Student: The target is a thioredoxin-like fold domain-containing protein from Alphaproteobacteria: MTKTDITYKSITTSISRRHFSSGLFGAAITVASPFVASMQALAADDDIIAHISAPRIMGNAKAPIKVVEYFSMTCGHCANFHNVTFPKVKSDMIERGLIQFEMRPFPLDGLALRGHALARSLPATRYFPMVKALMSQHKQWVRAEDPLAALMKIARLAGISGAEFNKIMSNRALLEKLVEMRQAALDDWNVSSTPSFVINDDKLLSGNMNYETFAEEINAYGA

The starting nanobody is: ELQLVESGGGLVQAGGSLTVSCAASGFTERIDLMGWSRQAPGKERELVAAIDLFGNIHYADTVKGRFTISRDNAKNTLYLQMNSLKPEDTAMYYCAARDLLGLGTGEYVFDYWGQGTQVTVSG

A model of the two together, with the target as the first chain:
Amino acid sequence: MTKTDITYKSITTSISRRHFSSGLFGAAITVASPFVASMQALAADDDIIAHISAPRIMGNAKAPIKVVEYFSMTCGHCANFHNVTFPKVKSDMIERGLIQFEMRPFPLDGLALRGHALARSLPATRYFPMVKALMSQHKQWVRAEDPLAALMKIARLAGISGAEFNKIMSNRALLEKLVEMRQAALDDWNVSSTPSFVINDDKLLSGNMNYETFAEEINAYGA
Amino acid sequence: ELQLVESGGGLVQAGGSLTVSCAASGFTERIDLMGWSRQAPGKERELVAAIDLFGNIHYADTVKGRFTISRDNAKNTLYLQMNSLKPEDTAMYYCAARDLLGLGTGEYVFDYWGQGTQVTVSG
């Protein structure tokens, strides 16, 4: 595994020698210089930050109504919404092109922060399946004697190595970005419970709800 | 660099009331739990009360019904209103906070502590 900062798990083995040689006009090769290491570390952090902060959106970008969910991975009401209400929202509203649905992190505790970090560190196509796995097994990992070990077990079943899991959990820049995303929700909407929903960047709905109530709120807004 | 500064301690008669305050400054956006702990002479520090981001509250059994924790988010200030004070409530009272970057759910383990304010109940 060689280090290339485009894919933090994949590493390409070599840089063009010609590029390196042009830097040698009148100077020795200083491949291990502190400046080179610092610049590469900053670029890697920027790539990870851009990845984890990118919107996680389901449904057609041209859907007439945009819904943003703010939720915490450890919140029982959030798990209930995702396990009971969301499947029907997905089939009857999202897949029918009525709404676009975005999930945003609002971690209520350090364990939730790490659940969000795990899900958002995966390739974007794996985000929603990971959220589904965490929410369907909510009690098993949140109420485990060792919740972080239980979270790792779920990650390993989804193909995440223990080493990769530990790297995610120890990445301070990643965790701090998720804290910033929570703060933005507080600043923008004064979110006071989870789950919370914002319709078309205009109306806040607070709290868990069943499908009928959710659909009524969305349909009434659109009317 | 989170700082917690307690105030409002003092001498009070048994049966009386006292409010202690804690002003928080620094990276307060990372705080997911705040609370009060106390340490009496010769005893271990014990949790008194805690309040989370949404206002969910926990009290130690020894203070339930007598003490009220509250928070003013606009002022970043935590309060403990202590009523029906007893001599056994005499202790150094510490403000504490848990950092969201730490690991903790439902546990009352704190990452940051103030220097404390003395409450003495004469009686």

Tutor: Every structure and binding outcome here comes from computation rather than experiment.

Student: With each chain numbered sequentially, the binder's L100, in CDR3, rests against the target's D109 and V179. Does the L100V mutant gain or lose predicted affinity?

Tutor: It gains predicted affinity and becomes the baseline. Valine keeps D109 and gives up V179, while the binder's L53 picks up target R182. A shorter branched side chain may fit this spot more comfortably.

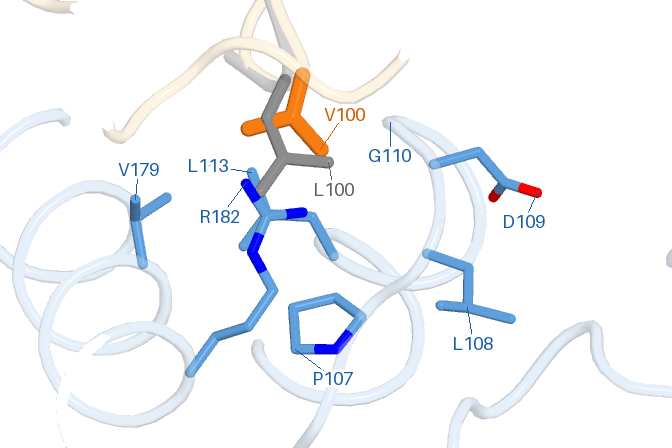
L100V beside target D109, G110 and V179, with the old side chain gray, the new one orange and target residues blue. These views use one predicted model apiece and draw its polar contacts as dashes; a bond that most other predictions lack is treated as absent in the text.

Student: The binder's F54, in CDR2, touches target F106, L108 and V191 through T194. Its L101 lies against target L113 and L175, with a backbone hydrogen bond to R114. Does F54L+L101D hurt binding?

Tutor: Yes, it hurts predicted binding badly. L54 loses V191 and T194. D101 forms a salt bridge with R114 but abandons both leucines, and binder G102 loses its backbone bond to R114. Putting a charge beside those leucines may be costly, though this pair alone cannot assign blame.

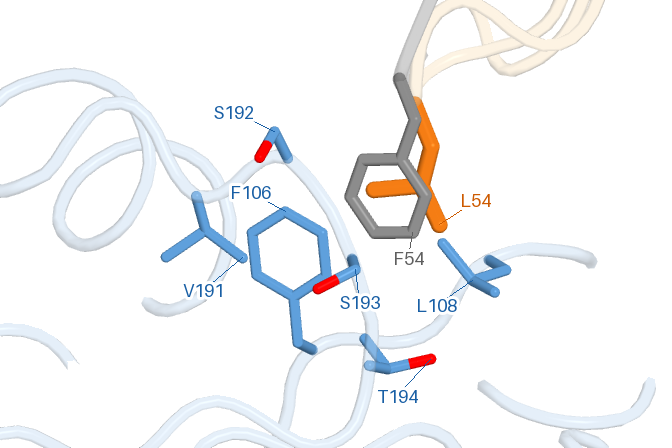
F54L among target F106, L108 and V191 through T194.

Student: The binder's D32, in CDR1, only grazes target L108, D109, G110 and R182. How does binding shift, if at all, with D32I+L101F, which also replaces the leucine against target L113 and L175?

Tutor: Predicted binding shifts upward, and both substitutions join the baseline. The binder settles differently, with I32 against L108 and F101 adding target E176 to the leucine's contacts. Binder L103 gains target G110, while G102 loses its bond to R114. Both new side chains plausibly improve nonpolar packing, but their contributions are not separated.

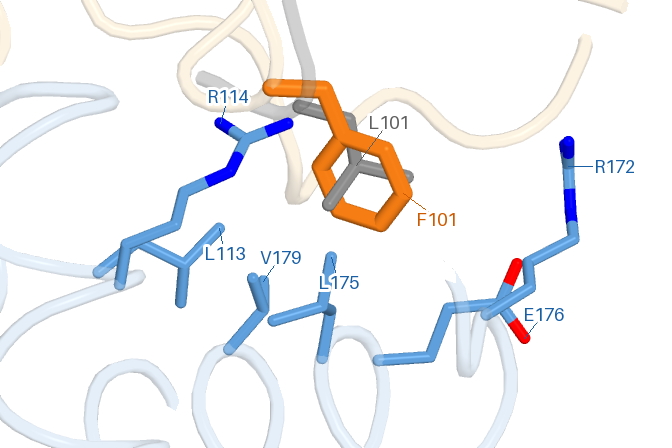
L101F near target L113, R114, L175 and E176.

Student: The binder's I32 now leans on target L108. Would I32T count as an affinity-maturing change?

Tutor: No, it sharply erodes predicted affinity. Threonine only brushes target L108 and R182, and binder L53 loses R182. It is branched like isoleucine but shorter and more polar, so it probably covers L108 poorly.

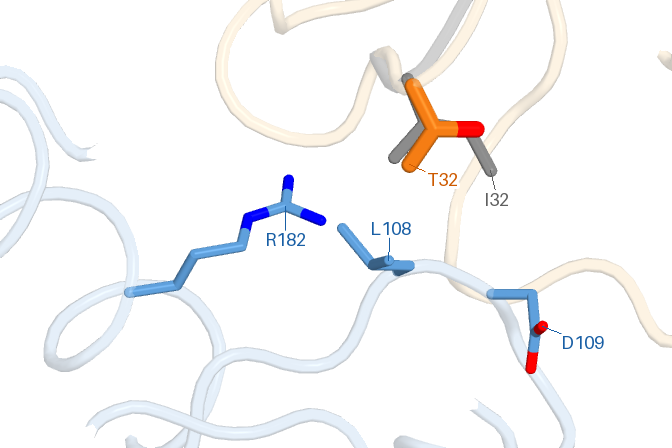
I32T beside target L108, D109 and R182.

Student: Tell me whether I32M, replacing that same partner of target L108, gains or loses affinity.

Tutor: It loses a great deal in the predictions. Methionine reaches target L108 and R182, but binder L53 loses F106 and R182, and binder R30 loses V179. The binder's F27 gains V179 and E180, and its F101 gains R172. The longer, flexible chain may disturb its neighbors, suggesting that shape matters here as well as hydrophobicity.

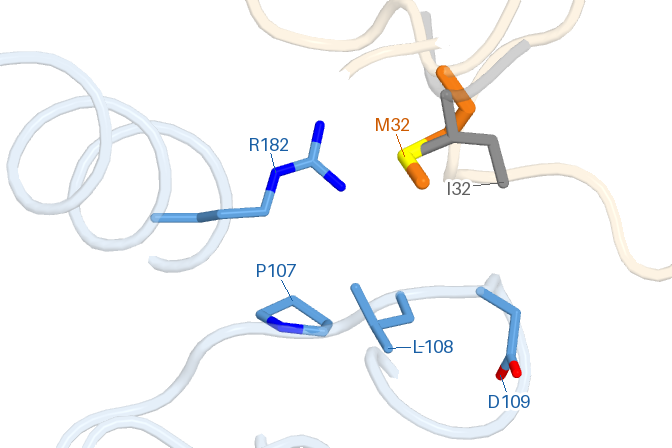
I32M near target P107, L108, D109 and R182.

Student: The binder's V100 touches target D109 and shares a backbone-to-backbone hydrogen bond with G110. Does V100A hurt binding?

Tutor: Yes, it hurts modelled binding. Alanine keeps the hydrogen bond but no longer reaches D109. Again the binder's R30 loses V179 while F27 and F101 gain contacts. A lone methyl group probably leaves this space underfilled.

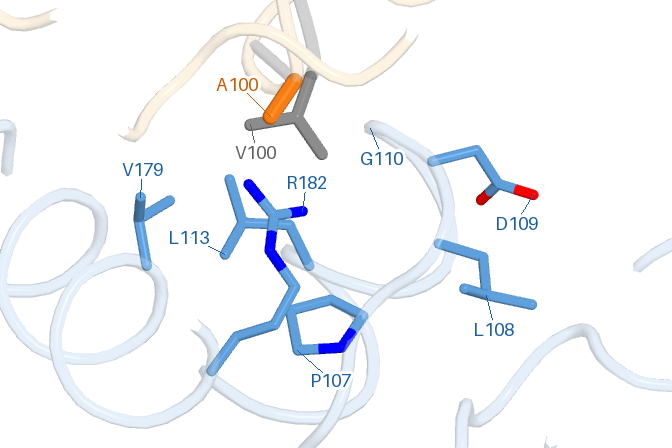
V100A beside target D109, G110 and V179.

Student: The binder's E29, in CDR1, touches target Q183 and hydrogen-bonds to R182 through its backbone. Can you tell me how binding shifts with E29K?

Tutor: Predicted binding doesn't appreciably shift, so the baseline keeps E29. Lysine makes the same contacts. A backbone bond needs no particular side-chain charge, which may explain why the reversal is tolerated.

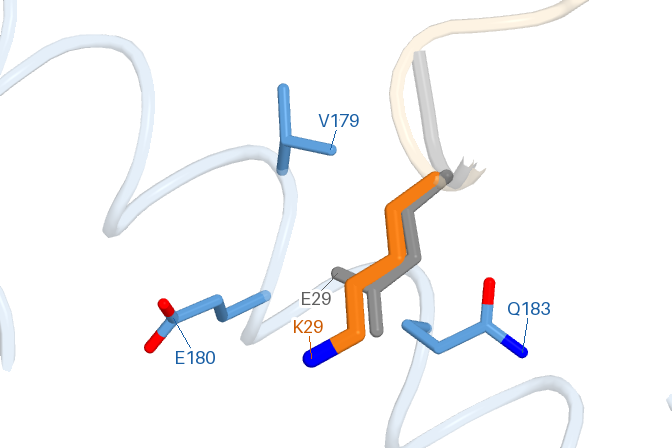
E29K near target V179, E180 and Q183.

Student: In this baseline, binder F54 contacts target F106, L108, V191, S192 and S193. Would F54L alone be considered affinity-maturing?

Tutor: Yes, it matures predicted affinity and is carried forward. Leucine retains all those partners except V191, and binder L53 loses F106. The contacts don't explain the gain, though a smaller nonpolar group may sit more easily between these target loops. This also points to L101D as the likely problem in the earlier pair, although the baseline differs.

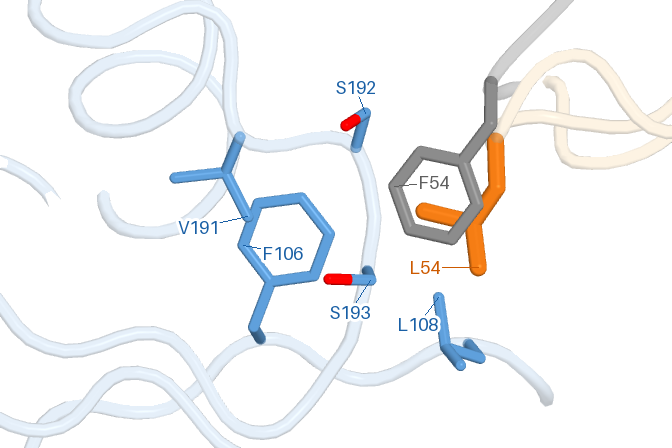
F54L among target F106, L108, V191, S192 and S193.

Student: Back at binder V100, against target D109 and G110, does V100Y gain or lose affinity?

Tutor: It loses predicted affinity heavily. Tyrosine touches target P107, D109, L113, V179 and R182, with hydrogen bonds to P107, R114 and R182. Meanwhile, the binder's I32 loses L108, its R30 loses V179, and its F101 loses the backbone bond to R114. The bulky ring seems to make its contacts at its neighbors' expense.

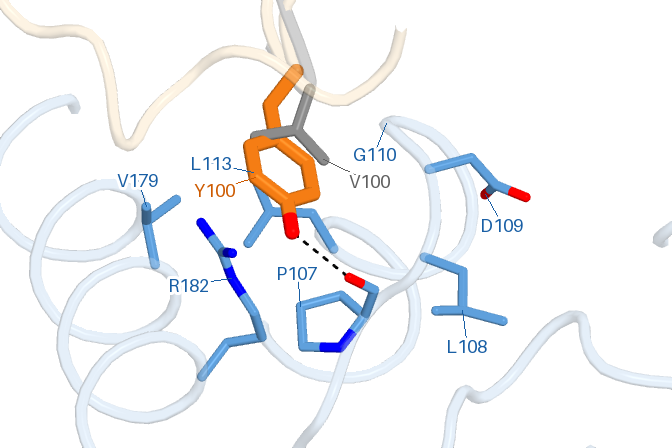
V100Y among target P107, D109, L113, V179 and R182.

Student: Binder E29 meets target R182 and Q183, while binder L54 meets F106, L108, S192 and S193. Does E29F+L54F hurt binding?

Tutor: Yes, computed binding suffers greatly. F29 adds target V179 and E180, and F54 regains V191. Target V179 also gains binder V100 but loses R30. Undoing the favorable F54L probably contributes, while the effect of E29F alone is unknown.

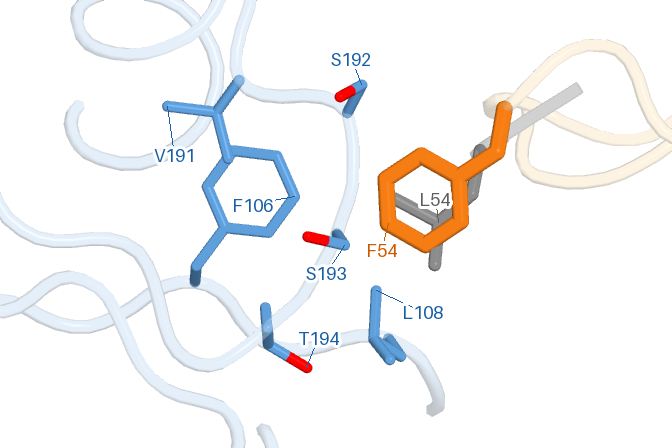
L54F near target F106, L108 and V191 through T194.

Student: The binder's L53, in CDR2, rests on target R182, which also bonds to the backbone of binder E29. How does binding shift, if at all, with E29T+L53Y?

Tutor: It shifts far downward in the predictions. T29 preserves the glutamate's contacts. Y53 spreads across target F106, L108, R182 and L186, but binder I32 loses L108 and D109, and binder L54 loses L108. Crowding by tyrosine is a plausible cause, although neither substitution is isolated.

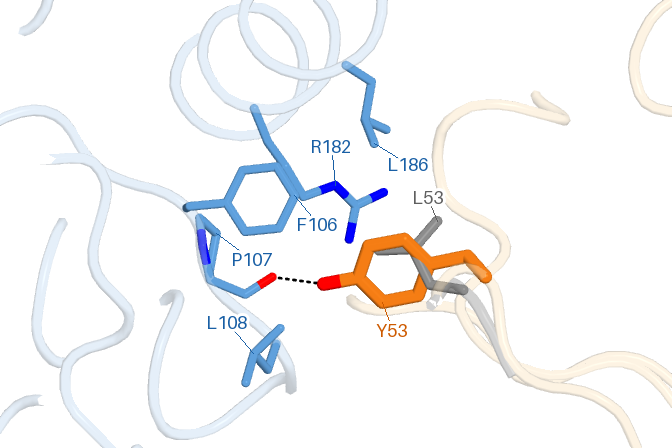
L53Y near target F106, L108, R182 and L186, with the old binder laid onto the new pose.

Student: Binder V100 contacts target D109 and G110, and binder F101 contacts L113, R114, L175 and E176. Would V100L+F101S mature affinity?

Tutor: No, it severely erodes predicted affinity. The mutant cannot be placed reliably on the target, so its contacts are unknown. Reversing L100V while trading a large nonpolar ring for a small polar group may undermine CDR3's fit.

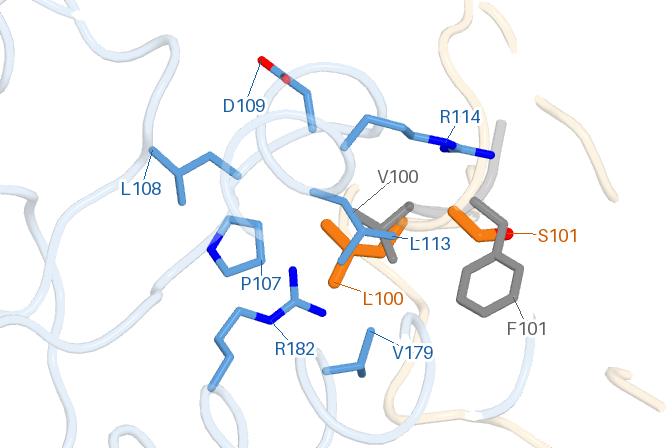
V100L+F101S laid onto the earlier design's pose, near target D109, L113, R114 and V179.

Student: The binder's R30 forms a salt bridge with target E176 and touches V179, though it lies near the like-charged R172. Binder E29 still meets R182 and Q183. Tell me whether E29Y+R30V gains or loses affinity.

Tutor: It is predicted to lose a lot, and no dependable arrangement of the complex emerges. Valine cannot form that salt bridge, which could explain the drop, but the tyrosine may also contribute.

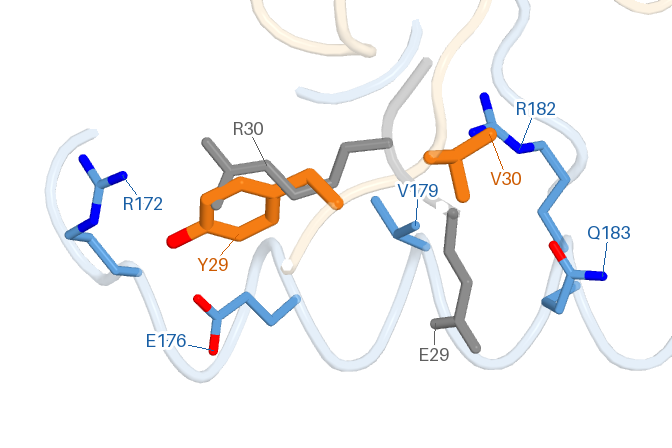
E29Y+R30V laid onto the earlier design's pose, near target R172, E176, V179 and Q183.

Student: Binder E29 and L53 both contact target R182, with E29 also touching Q183. Does E29R+L53I hurt binding?

Tutor: No, predicted binding is essentially unchanged, and the baseline stays. R29 keeps the same contacts, while I53 holds R182 and adds target L186. That fits an apparent tolerance for either charge at 29 and for a similarly sized aliphatic residue at 53.

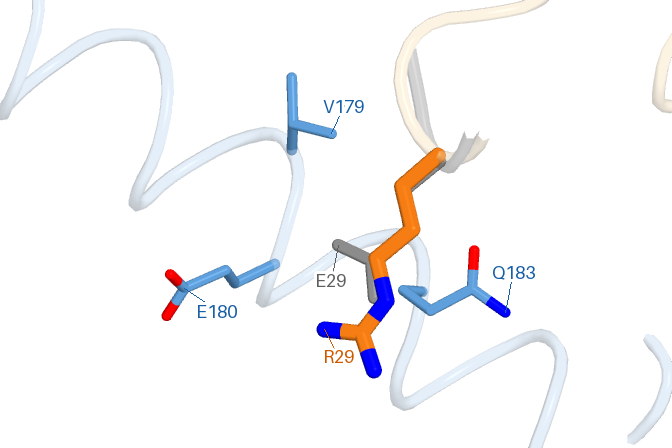
E29R beside target V179, E180 and Q183.

Student: The binder's F101 lies against target L113, L175 and E176, with its backbone bonded to R114. How does binding shift with F101Y?

Tutor: Modelled binding shifts downward. Tyrosine keeps both leucines and the bond but exchanges E176 for R172. The binder's F27, V100 and L103 gain target V179, L113 and L111, respectively, while its R30 loses V179. The added hydroxyl may suit this largely nonpolar patch less well and nudge the surrounding loops.

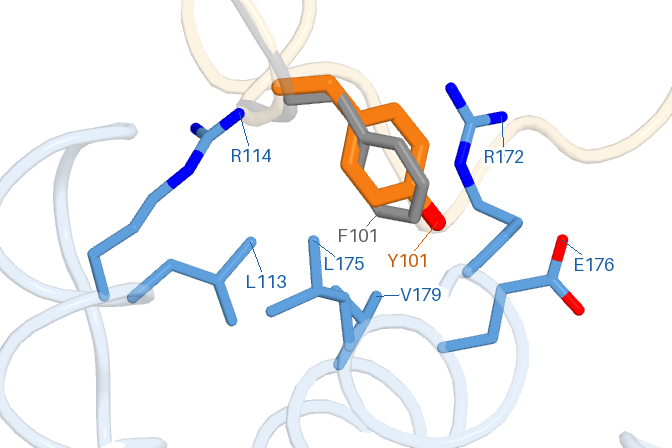
F101Y among target L113, R172, L175 and E176.

Student: Which design ranks best overall?

Tutor: The one carrying D32I+F54L+L100V+L101F, which has a confidently modelled interface and is predicted to bind far better than the start: ELQLVESGGGLVQAGGSLTVSCAASGFTERIILMGWSRQAPGKERELVAAIDLLGNIHYADTVKGRFTISRDNAKNTLYLQMNSLKPEDTAMYYCAARDVFGLGTGEYVFDYWGQGTQVTVSG

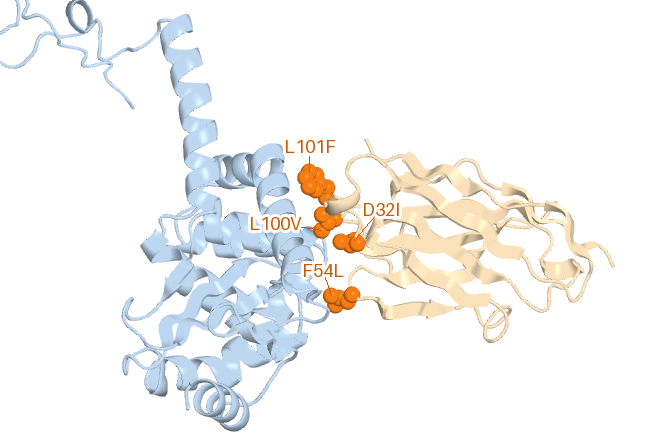
The whole final complex, with the target pale blue, the binder pale orange and side chains that differ from the start as orange spheres.

Student: What does this target want from a binder?

Tutor: The predictions favor nonpolar side chains of closely matched size. In the binder's CDR3, that means valine at 100 against target D109 and G110, ahead of alanine, leucine or tyrosine. The favored design has phenylalanine at 101 over the target's helical L113 and L175, with its backbone bonded to R114. Around target L108, the predictions prefer isoleucine at binder position 32 and leucine at 54.

They also support keeping leucine or isoleucine at binder position 53, beside target R182, and probably binder R30 for its salt bridge to E176. Position 29 accepts either charge. They disfavor threonine or methionine at 32 and tyrosine at 101. On the weaker evidence of paired substitutions, they also argue against small polar residues at 101 and aromatic rings at 29 or 53. Above all, they discourage extra bulk that gains contacts by displacing its neighbors.